Designing an antibody against a RelE/ParE family toxin

The target was a RelE/ParE family toxin from a type II toxin-antitoxin system of an unclassified Butyrivibrio, possibly one domain of a longer protein. The binder was an antibody Fv.

Target sequence: MDNYQIVMTPRARFELEEAFVAILELSASLDIAENYIDSIKNAVDQLSAFPKRGRIRERGEFAGKGYREIYIKEYTVIYRINEQALQIQIVAIKPSSIK

Starting design: VH: DVKLQESGGGLVQPGGSLKLSCAASGFTFSTYFMSWVRQTPEKRLEWVAYIEDDPGRTYYPDTVKGRFTISRDNAKNTLYLQMNSLKEDTAMYYCARYDSQSPSGFDMDVWGAGTTVTVSS VL: DIQMTQSPSSLSASLGGKVTITCKASQDIVYYLAWYQHKPGKGPRLLIHYANTLAPGIPSRFSGSGSGRDYSFSISNLEPEDIATYYCLQTFKGFTFGGGTKLEIK

Modelled complex:
């Protein structure tokens, strides 16, 4: 099985941290927030084996430039496949309600 | 009309081989991911193989890995399943198309009617 | 590997009634669950995807709900054509079908 390396941009790392804080504030539970973030990370990790799992992103930020997206809980992970480098570049992690 | 039609099933002895075909029509076959799924005599559904559009990367569960090969001919709009070293593989075999607009990426929105494979001495 | 436990394995109900089928995953599958209808002589038919979203052309008397590990599927106002076997499928990690529920109408 080909292994695509998952690489997160500084923006995606920051947005994952923002997601953690938002979930912690909403749930008032460290366990809930940690498990939620682990779910996002696990879904991102599945892209290593199934890089084309996400559909082509056609609306909003990153639209029309070959970026892909997957939905996970209330968040959308936006990424690009770099076939030459065998990398999946996670470029944003946004609430699904935000375009 | 979007349609999938399986063929090539039959009776085969243990250790034998069989190749299934799935004819696709009514859509741009070359841009869709495809699978084979089987229903056992116990009425359980089991995923058997998955292939991407082009280049067609392939994936298998451990139960069939090394024995089964999924392939496609995009020019002929045809999906294949080569099955070797048959053993507990008696089932109805379906081909299925993945919805390209699925948020999860793995919704199978079109299926064939299936072809029966019986492994019996 | 994610295990899927579907309940009940069979059920019988009256026309016009309502039935509910459940699937429980061995871990959080994050709405990555679909429901399929299967009739003899035909291929499975996608009814619901992403836990609660109707597939195109599926009547609103079919519904899905749930989150985390626990998911439910309901058919209201049962009709004769609803006689079938129903399966859940998780696609969060790999592909795992539930064991199926055979629906009969009295």
């Amino acid at each position: 099985m080909d292994n695509y390396q998952i690489v997160m941009t500084p923006r995606a790392r920051f947005e994952l941290e923002e997601a953690f804080v938002a979930i912690l504030e909403l749930s008032a539970s460290l366990d809930i927030a940690e498990n939620y973030i682990d779910s996002i990370k696990n879904a991102v990790d599945q892209l290593s084996a199934f890089p084309k799992r996400g559909r082509i992103r056609e609306r909003g930020e990153f639209a029309g430039k070959g970026y892909r997206e997957i939905y996970i809980k209330e968040y959308t992970v936006i990424y690009r496949i770099n076939e030459q480098a065998l990398q999946i570049q996670i470029v944003a992690i946004k609430p699904s309600s935000i375009k | 009309d979007v349609k999938l039609q399986e063929s090539g099933g039959g009776l085969v002895q243990p250790g034998g081989s069989l190749k299934l075909s799935c004819a696709a029509s009514g859509f741009t076959f070359s841009t869709y991911f495809m699978s084979w799924v089987r229903q056992t005599p116990e009425k359980r559904l089991e995923w058997v193989a998955y292939i991407e559009d082009d280049p067609g990367r392939t994936y298998y569960p451990d139960t069939v890995k090394g024995r089964f090969t999924i392939s496609r001919d995009n020019a002929k709009n045809t999906l294949y399943l080569q099955m070797n070293s048959l053993k507990e593989d008696t089932a109805m075999y379906y081909c299925a198309r993945y919805d390209s607009q699925s948020p999860s990426g793995f919704d199978m929105d079109v299926w064939g009617a299936g072809t029966t494979v019986t492994v019996s001495s | 590997d994610i295990q899927m436990t579907q309940s009940p394995s069979s059920l019988s109900a009256s026309l016009g009634g309502k039935v509910t089928i459940t699937c429980k995953a061995s871990q959080d599958i994050v709405y990555y669950l679909a429901w399929y209808q299967h009739k003899p002589g035909k291929g499975p038919r996608l009814l619901i995807h992403y836990a609660n979203t109707l597939a195109p052309g599926i009547p609103s008397r079919f519904s899905g709900s749930g989150s985390g590990r626990d998911y439910s599927f309901s058919i209201s106002n049962l009709e004769p054509e609803d006689i079938a076997t129903y399966y859940c499928l998780q696609t969060f990690k790999g592909f795992t079908f539930g064991g199926g529920t055979k629906l009969e109408i009295k």

The site spanned a helical face (S39, N42, A43, Q46), a loop carrying F50, K52, R53 and R55, and the stretch from I70 to K73. Numbering runs sequentially along each chain, without an antibody numbering scheme, and binder residues are labeled heavy-chain or light-chain. All structures and effects on binding were computed, and none was tested by experiment. Each step changed the working design, the best one up to that point.

1. Heavy-chain D54W changed a CDR-H2 aspartate whose backbone hydrogen-bonded to target K52. The variant ranked about level with the starting design and was not kept. Tryptophan made the same bond, which suggests that the side chain mattered little here.

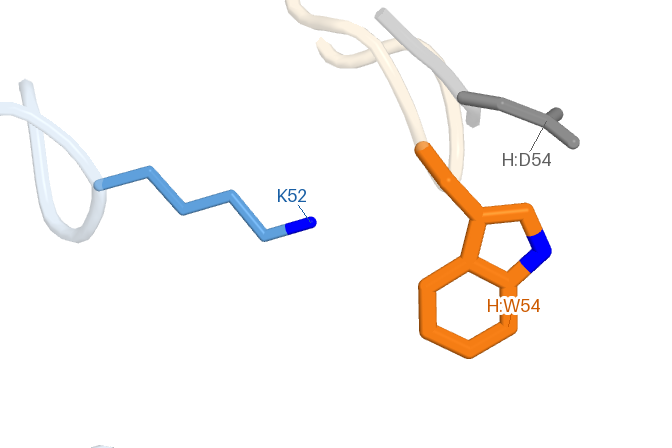
Heavy-chain D54W beside target K52, with the old side chain gray, the new one orange and target residues blue. Dashes in these pictures mark polar contacts in a single prediction; the text follows the consensus of the predictions, so the two can differ.

2. Heavy-chain P103T replaced a CDR-H3 proline that lay against target Y71. It underperformed in silico, so proline stayed. Threonine still touched Y71. Elsewhere, heavy-chain R57 gained a salt bridge to target E83, while heavy-chain D54 lost its bond to K52. A side chain that branches close to the backbone may have suited this loop poorly.

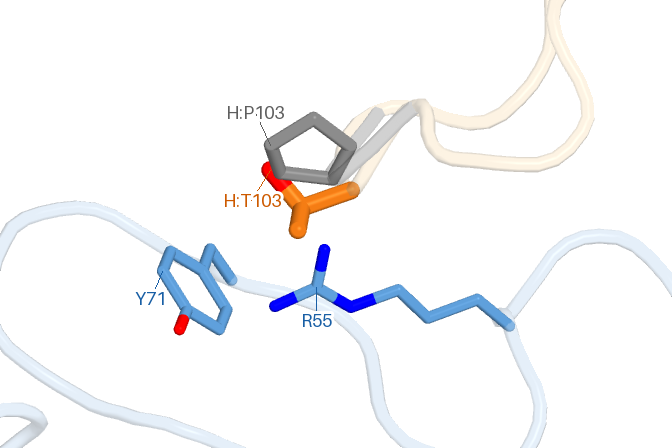
Heavy-chain P103T with target R55 and Y71.

3. Heavy-chain Y59F removed the hydroxyl from a CDR-H2 tyrosine that touched target A49 and F50 and hydrogen-bonded to the A49 backbone. The ranking hardly moved, and tyrosine was retained. Phenylalanine kept the packing without the bond, so the hydroxyl appeared dispensable.

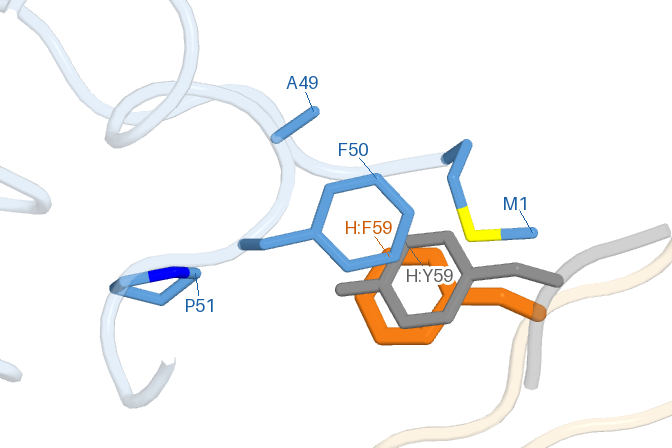
Heavy-chain Y59F with target M1, A49, F50 and P51.

4. Light-chain Y32F altered a CDR-L1 tyrosine that rested on target R53 and hydrogen-bonded to the backbone of target Y71. The variant was expected to be a much stronger binder and became the working design. Phenylalanine gave up that bond but packed against A43 and I70 as well as R53, while light-chain V30 lost contact with target I72. Without its hydroxyl, the ring probably settled better into a largely nonpolar pocket.

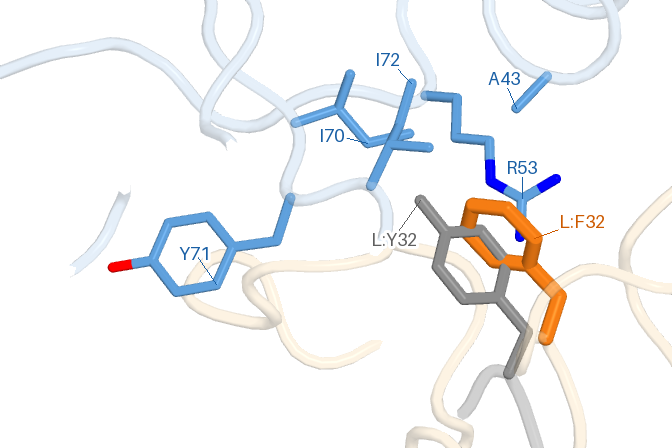
Light-chain Y32F among target A43, R53, I70, Y71 and I72.

5. Heavy-chain S102T added a methyl group to a CDR-H3 serine that only grazed target R55. This design ranked lower and was set aside. Threonine's contact with R55 was just as marginal, so the contacts did not explain the decline.

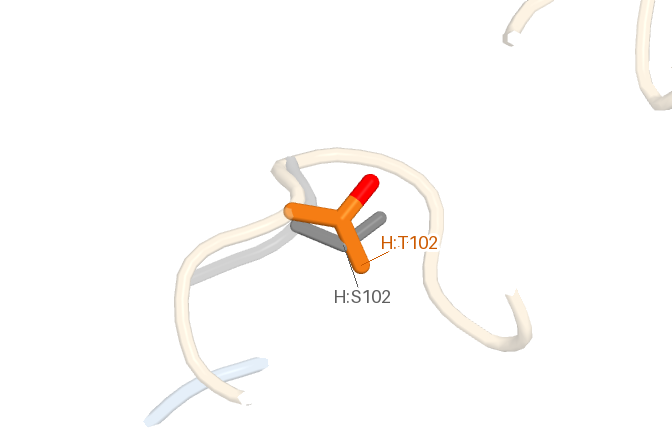
Heavy-chain S102T, with no target residue near enough to be drawn.

6. Light-chain Y50T shortened a CDR-L2 residue that hydrogen-bonded to the backbone of target K73. A much weaker binder was predicted, and the change was dropped. Threonine made no lasting contact, probably because it was too short to reach. Heavy-chain P103 also lost its packing on target R55, although light-chain F92 gained a backbone bond to target R53.

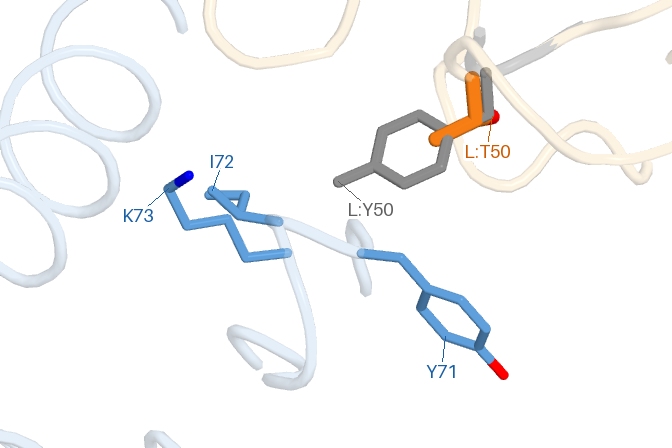
Light-chain Y50T with target Y71, I72 and K73.

7. Light-chain D28Y put an aromatic ring in place of a CDR-L1 aspartate hydrogen-bonded to target S39. It underperformed badly in silico and was discarded. Tyrosine found no stable partner, and light-chain V30 lost contact with target K73. The added bulk may have disturbed the loop, and losing a negative charge near a basic site may also have hurt.

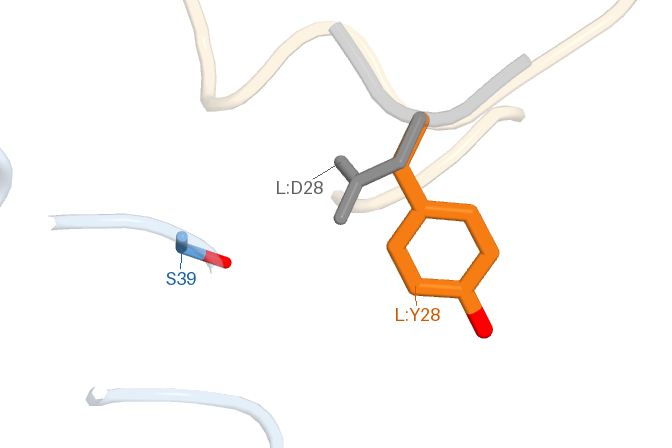
Light-chain D28Y near target S39.

8. Heavy-chain S104Y enlarged a CDR-H3 serine whose backbone hydrogen-bonded to target R53. The variant outperformed the working design in silico and replaced it. Tyrosine preserved the backbone bond and added packing against target Y71, the likely source of the gain. Light-chain D28 lost its bond to S39, so that bond alone probably did not explain step 7.

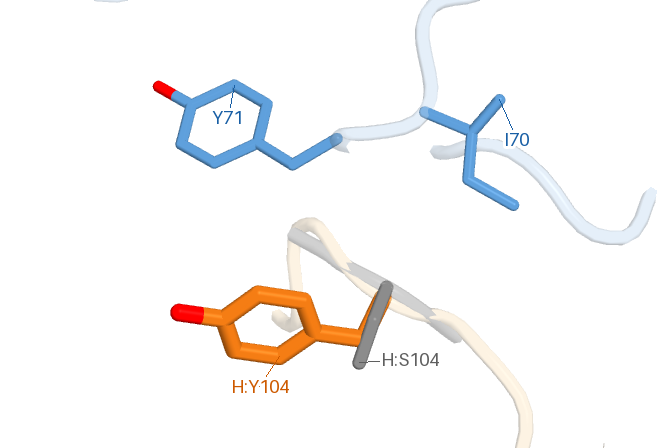
Heavy-chain S104Y beside target I70 and Y71.

9. Heavy-chain F33L exchanged a CDR-H1 phenylalanine that leaned on target K52 for leucine. It ranked higher and was carried forward. Leucine still packed on K52, and the bond from heavy-chain Y59 to the target A49 backbone reappeared. A smaller aliphatic group may have fitted the lysine's hydrocarbon stem better than a rigid ring.

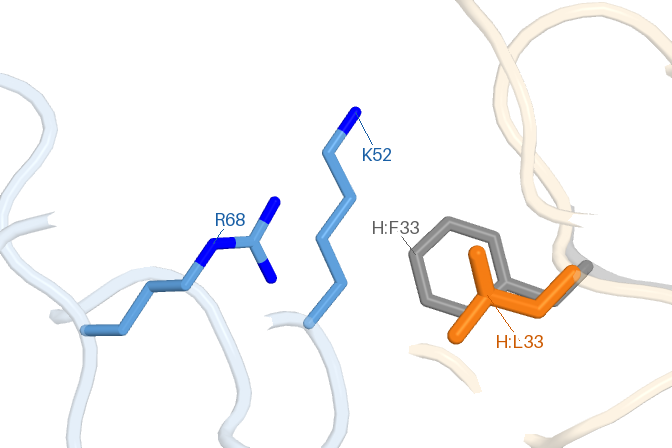
Heavy-chain F33L with target K52 and R68.

10. Light-chain Y50R returned to the tyrosine bonded to the backbone of target K73. Predicted binding was essentially unchanged, and tyrosine stayed. Arginine traded that bond for a salt bridge with target E74. Taken with step 6, this suggested that the position needed enough length to reach a polar partner, though not necessarily a ring.

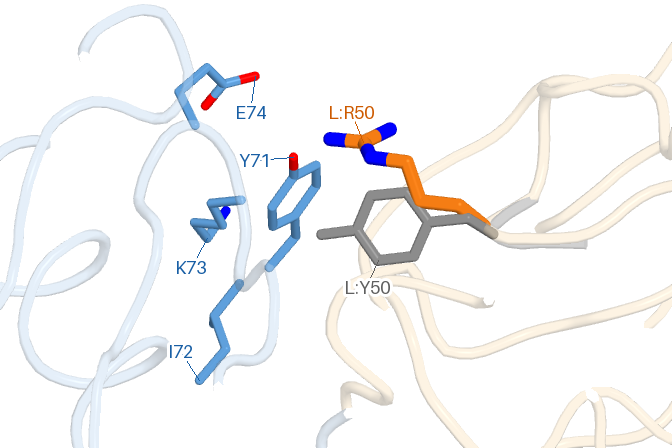
Light-chain Y50R with target Y71, I72, K73 and E74.

11. Heavy-chain L33Y placed a ring where leucine had been touching target K52. The result was expected to be a weaker binder, so leucine remained. Tyrosine packed on K52 and hydrogen-bonded to target R68, but heavy-chain R57 lost its packing on target Y4. Both aromatic residues had now trailed leucine, which pointed to fit mattering more than an extra bond.

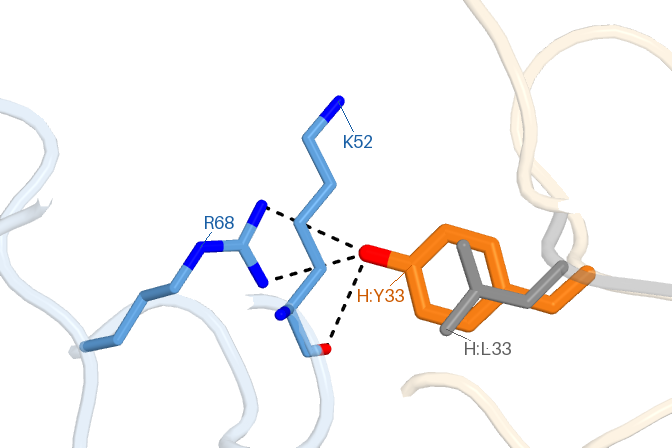
Heavy-chain L33Y with target K52 and R68.

12. Light-chain V30G removed a CDR-L1 side chain that sat against target S39. The design ranked lower and was not adopted. Glycine held no contact with the target, although light-chain D28 regained its bond to S39. Lost packing and a more flexible loop were plausible causes.

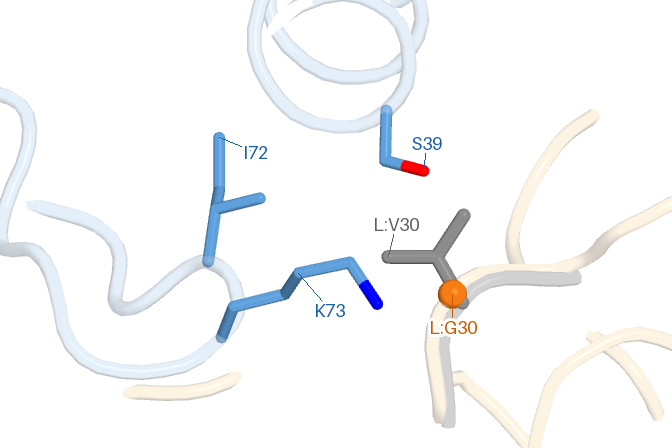
Light-chain V30G with target S39, I72 and K73.

13. Heavy-chain P103K revisited the proline, which by now touched target R55 and Y71 and shared a backbone-to-backbone hydrogen bond with Y71. The two designs performed comparably in silico, and proline was kept. Lysine lost the R55 contact but maintained both interactions with Y71. Proline was apparently not essential, and an unbranched chain may have been easier to accommodate than the threonine of step 2.

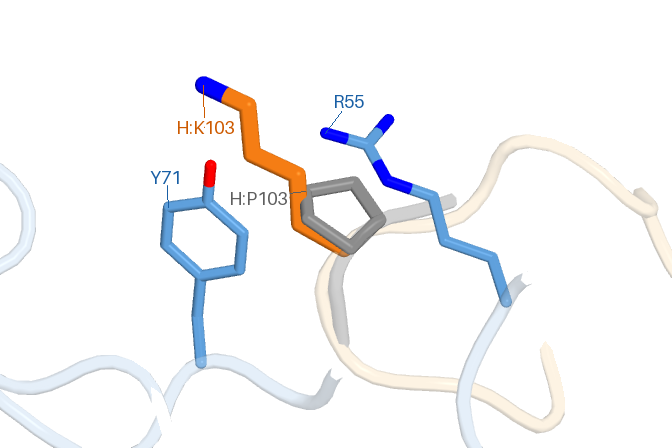
Heavy-chain P103K with target R55 and Y71.

14. Light-chain F32D put a charge in place of the ring nestled against target A43, R53 and I70. It underperformed in silico, and phenylalanine stayed. Aspartate formed a salt bridge with R53, but the packing disappeared, as did a hydrogen bond from light-chain T91 to R53. The ion pair probably could not compensate for leaving the nonpolar pocket unfilled.

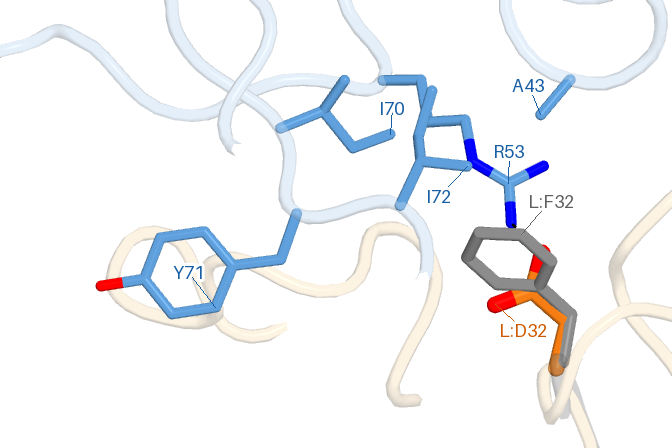
Light-chain F32D among target A43, R53, I70, Y71 and I72.

15. Heavy-chain T58L changed a CDR-H2 threonine that had no consistent contact with the target. It ranked about the same and was not taken up. Leucine did not engage the target either, which probably explained the indifference, although neighboring heavy-chain R57 picked up contact with target P51.

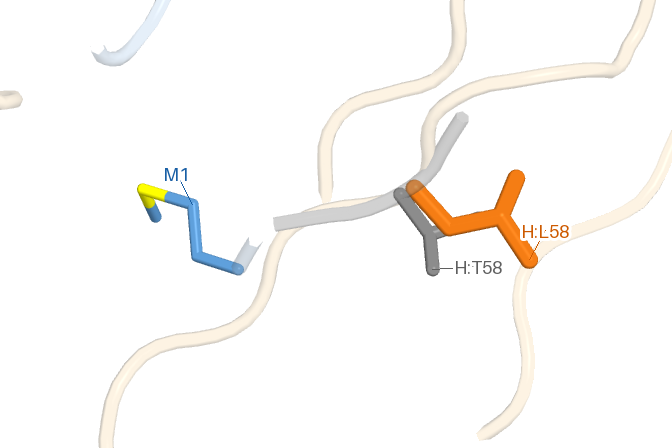
Heavy-chain T58L near target M1.

16. Heavy-chain F106V shrank a CDR-H3 residue that packed against target F50 and R53. The model indicated a weaker binder, and the change was left out. Valine touched R53 but no longer reached F50. R53 also lost hydrogen bonds with heavy-chain Y104 and light-chain T91, and its packing with light-chain F32, while gaining a backbone bond from light-chain F92. The large ring probably helped hold this arginine among its partners.

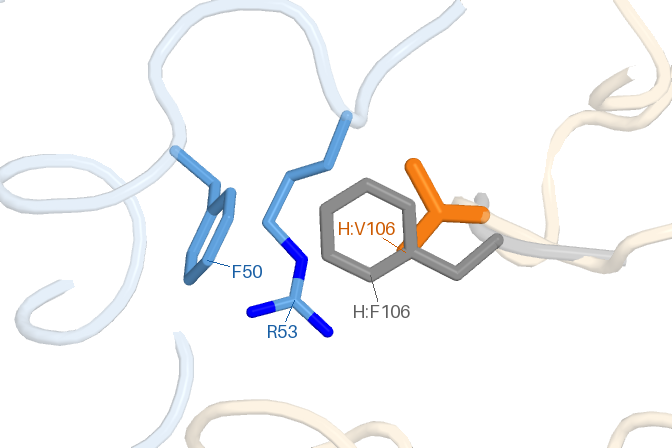
Heavy-chain F106V with target F50 and R53.

The best design overall came from step 9 and combined heavy-chain F33L/S104Y with light-chain Y32F. It ranked far higher than the starting design, and its interface was predicted with confidence.

Final design: VH: DVKLQESGGGLVQPGGSLKLSCAASGFTFSTYLMSWVRQTPEKRLEWVAYIEDDPGRTYYPDTVKGRFTISRDNAKNTLYLQMNSLKEDTAMYYCARYDSQSPYGFDMDVWGAGTTVTVSS VL: DIQMTQSPSSLSASLGGKVTITCKASQDIVYFLAWYQHKPGKGPRLLIHYANTLAPGIPSRFSGSGSGRDYSFSISNLEPEDIATYYCLQTFKGFTFGGGTKLEIK

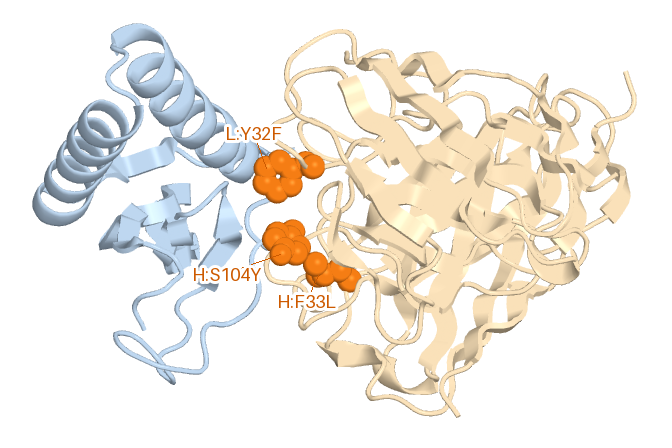
The final complex, with the target pale blue, the binder pale orange and side chains that differ from the start shown as orange spheres.

The predictions favored a binder that enclosed target R53 with rings and hydrogen bonds. That meant phenylalanine at light-chain 32, reaching target A43 and I70, and a large ring at heavy-chain 106, reaching target F50. Light-chain T91 and the backbone of heavy-chain 104 supplied the bonds, and tyrosine at the latter position also covered target Y71. Target K52 was best served by leucine at heavy-chain 33, alongside a salt bridge from heavy-chain D53, which was never varied. Toward the edges, the models preferred a long polar side chain at light-chain 50, valine at light-chain 30 and aspartate at light-chain 28.

The predictions disfavored shrinking light-chain 30, light-chain 50 or heavy-chain 106. They also went against aromatic rings at heavy-chain 33 and light-chain 28, threonine at heavy-chain 102 or 103, and a hydroxyl or negative charge at light-chain 32. Although the site was rich in basic residues, they generally favored well-fitted packing over an added hydrogen bond or salt bridge.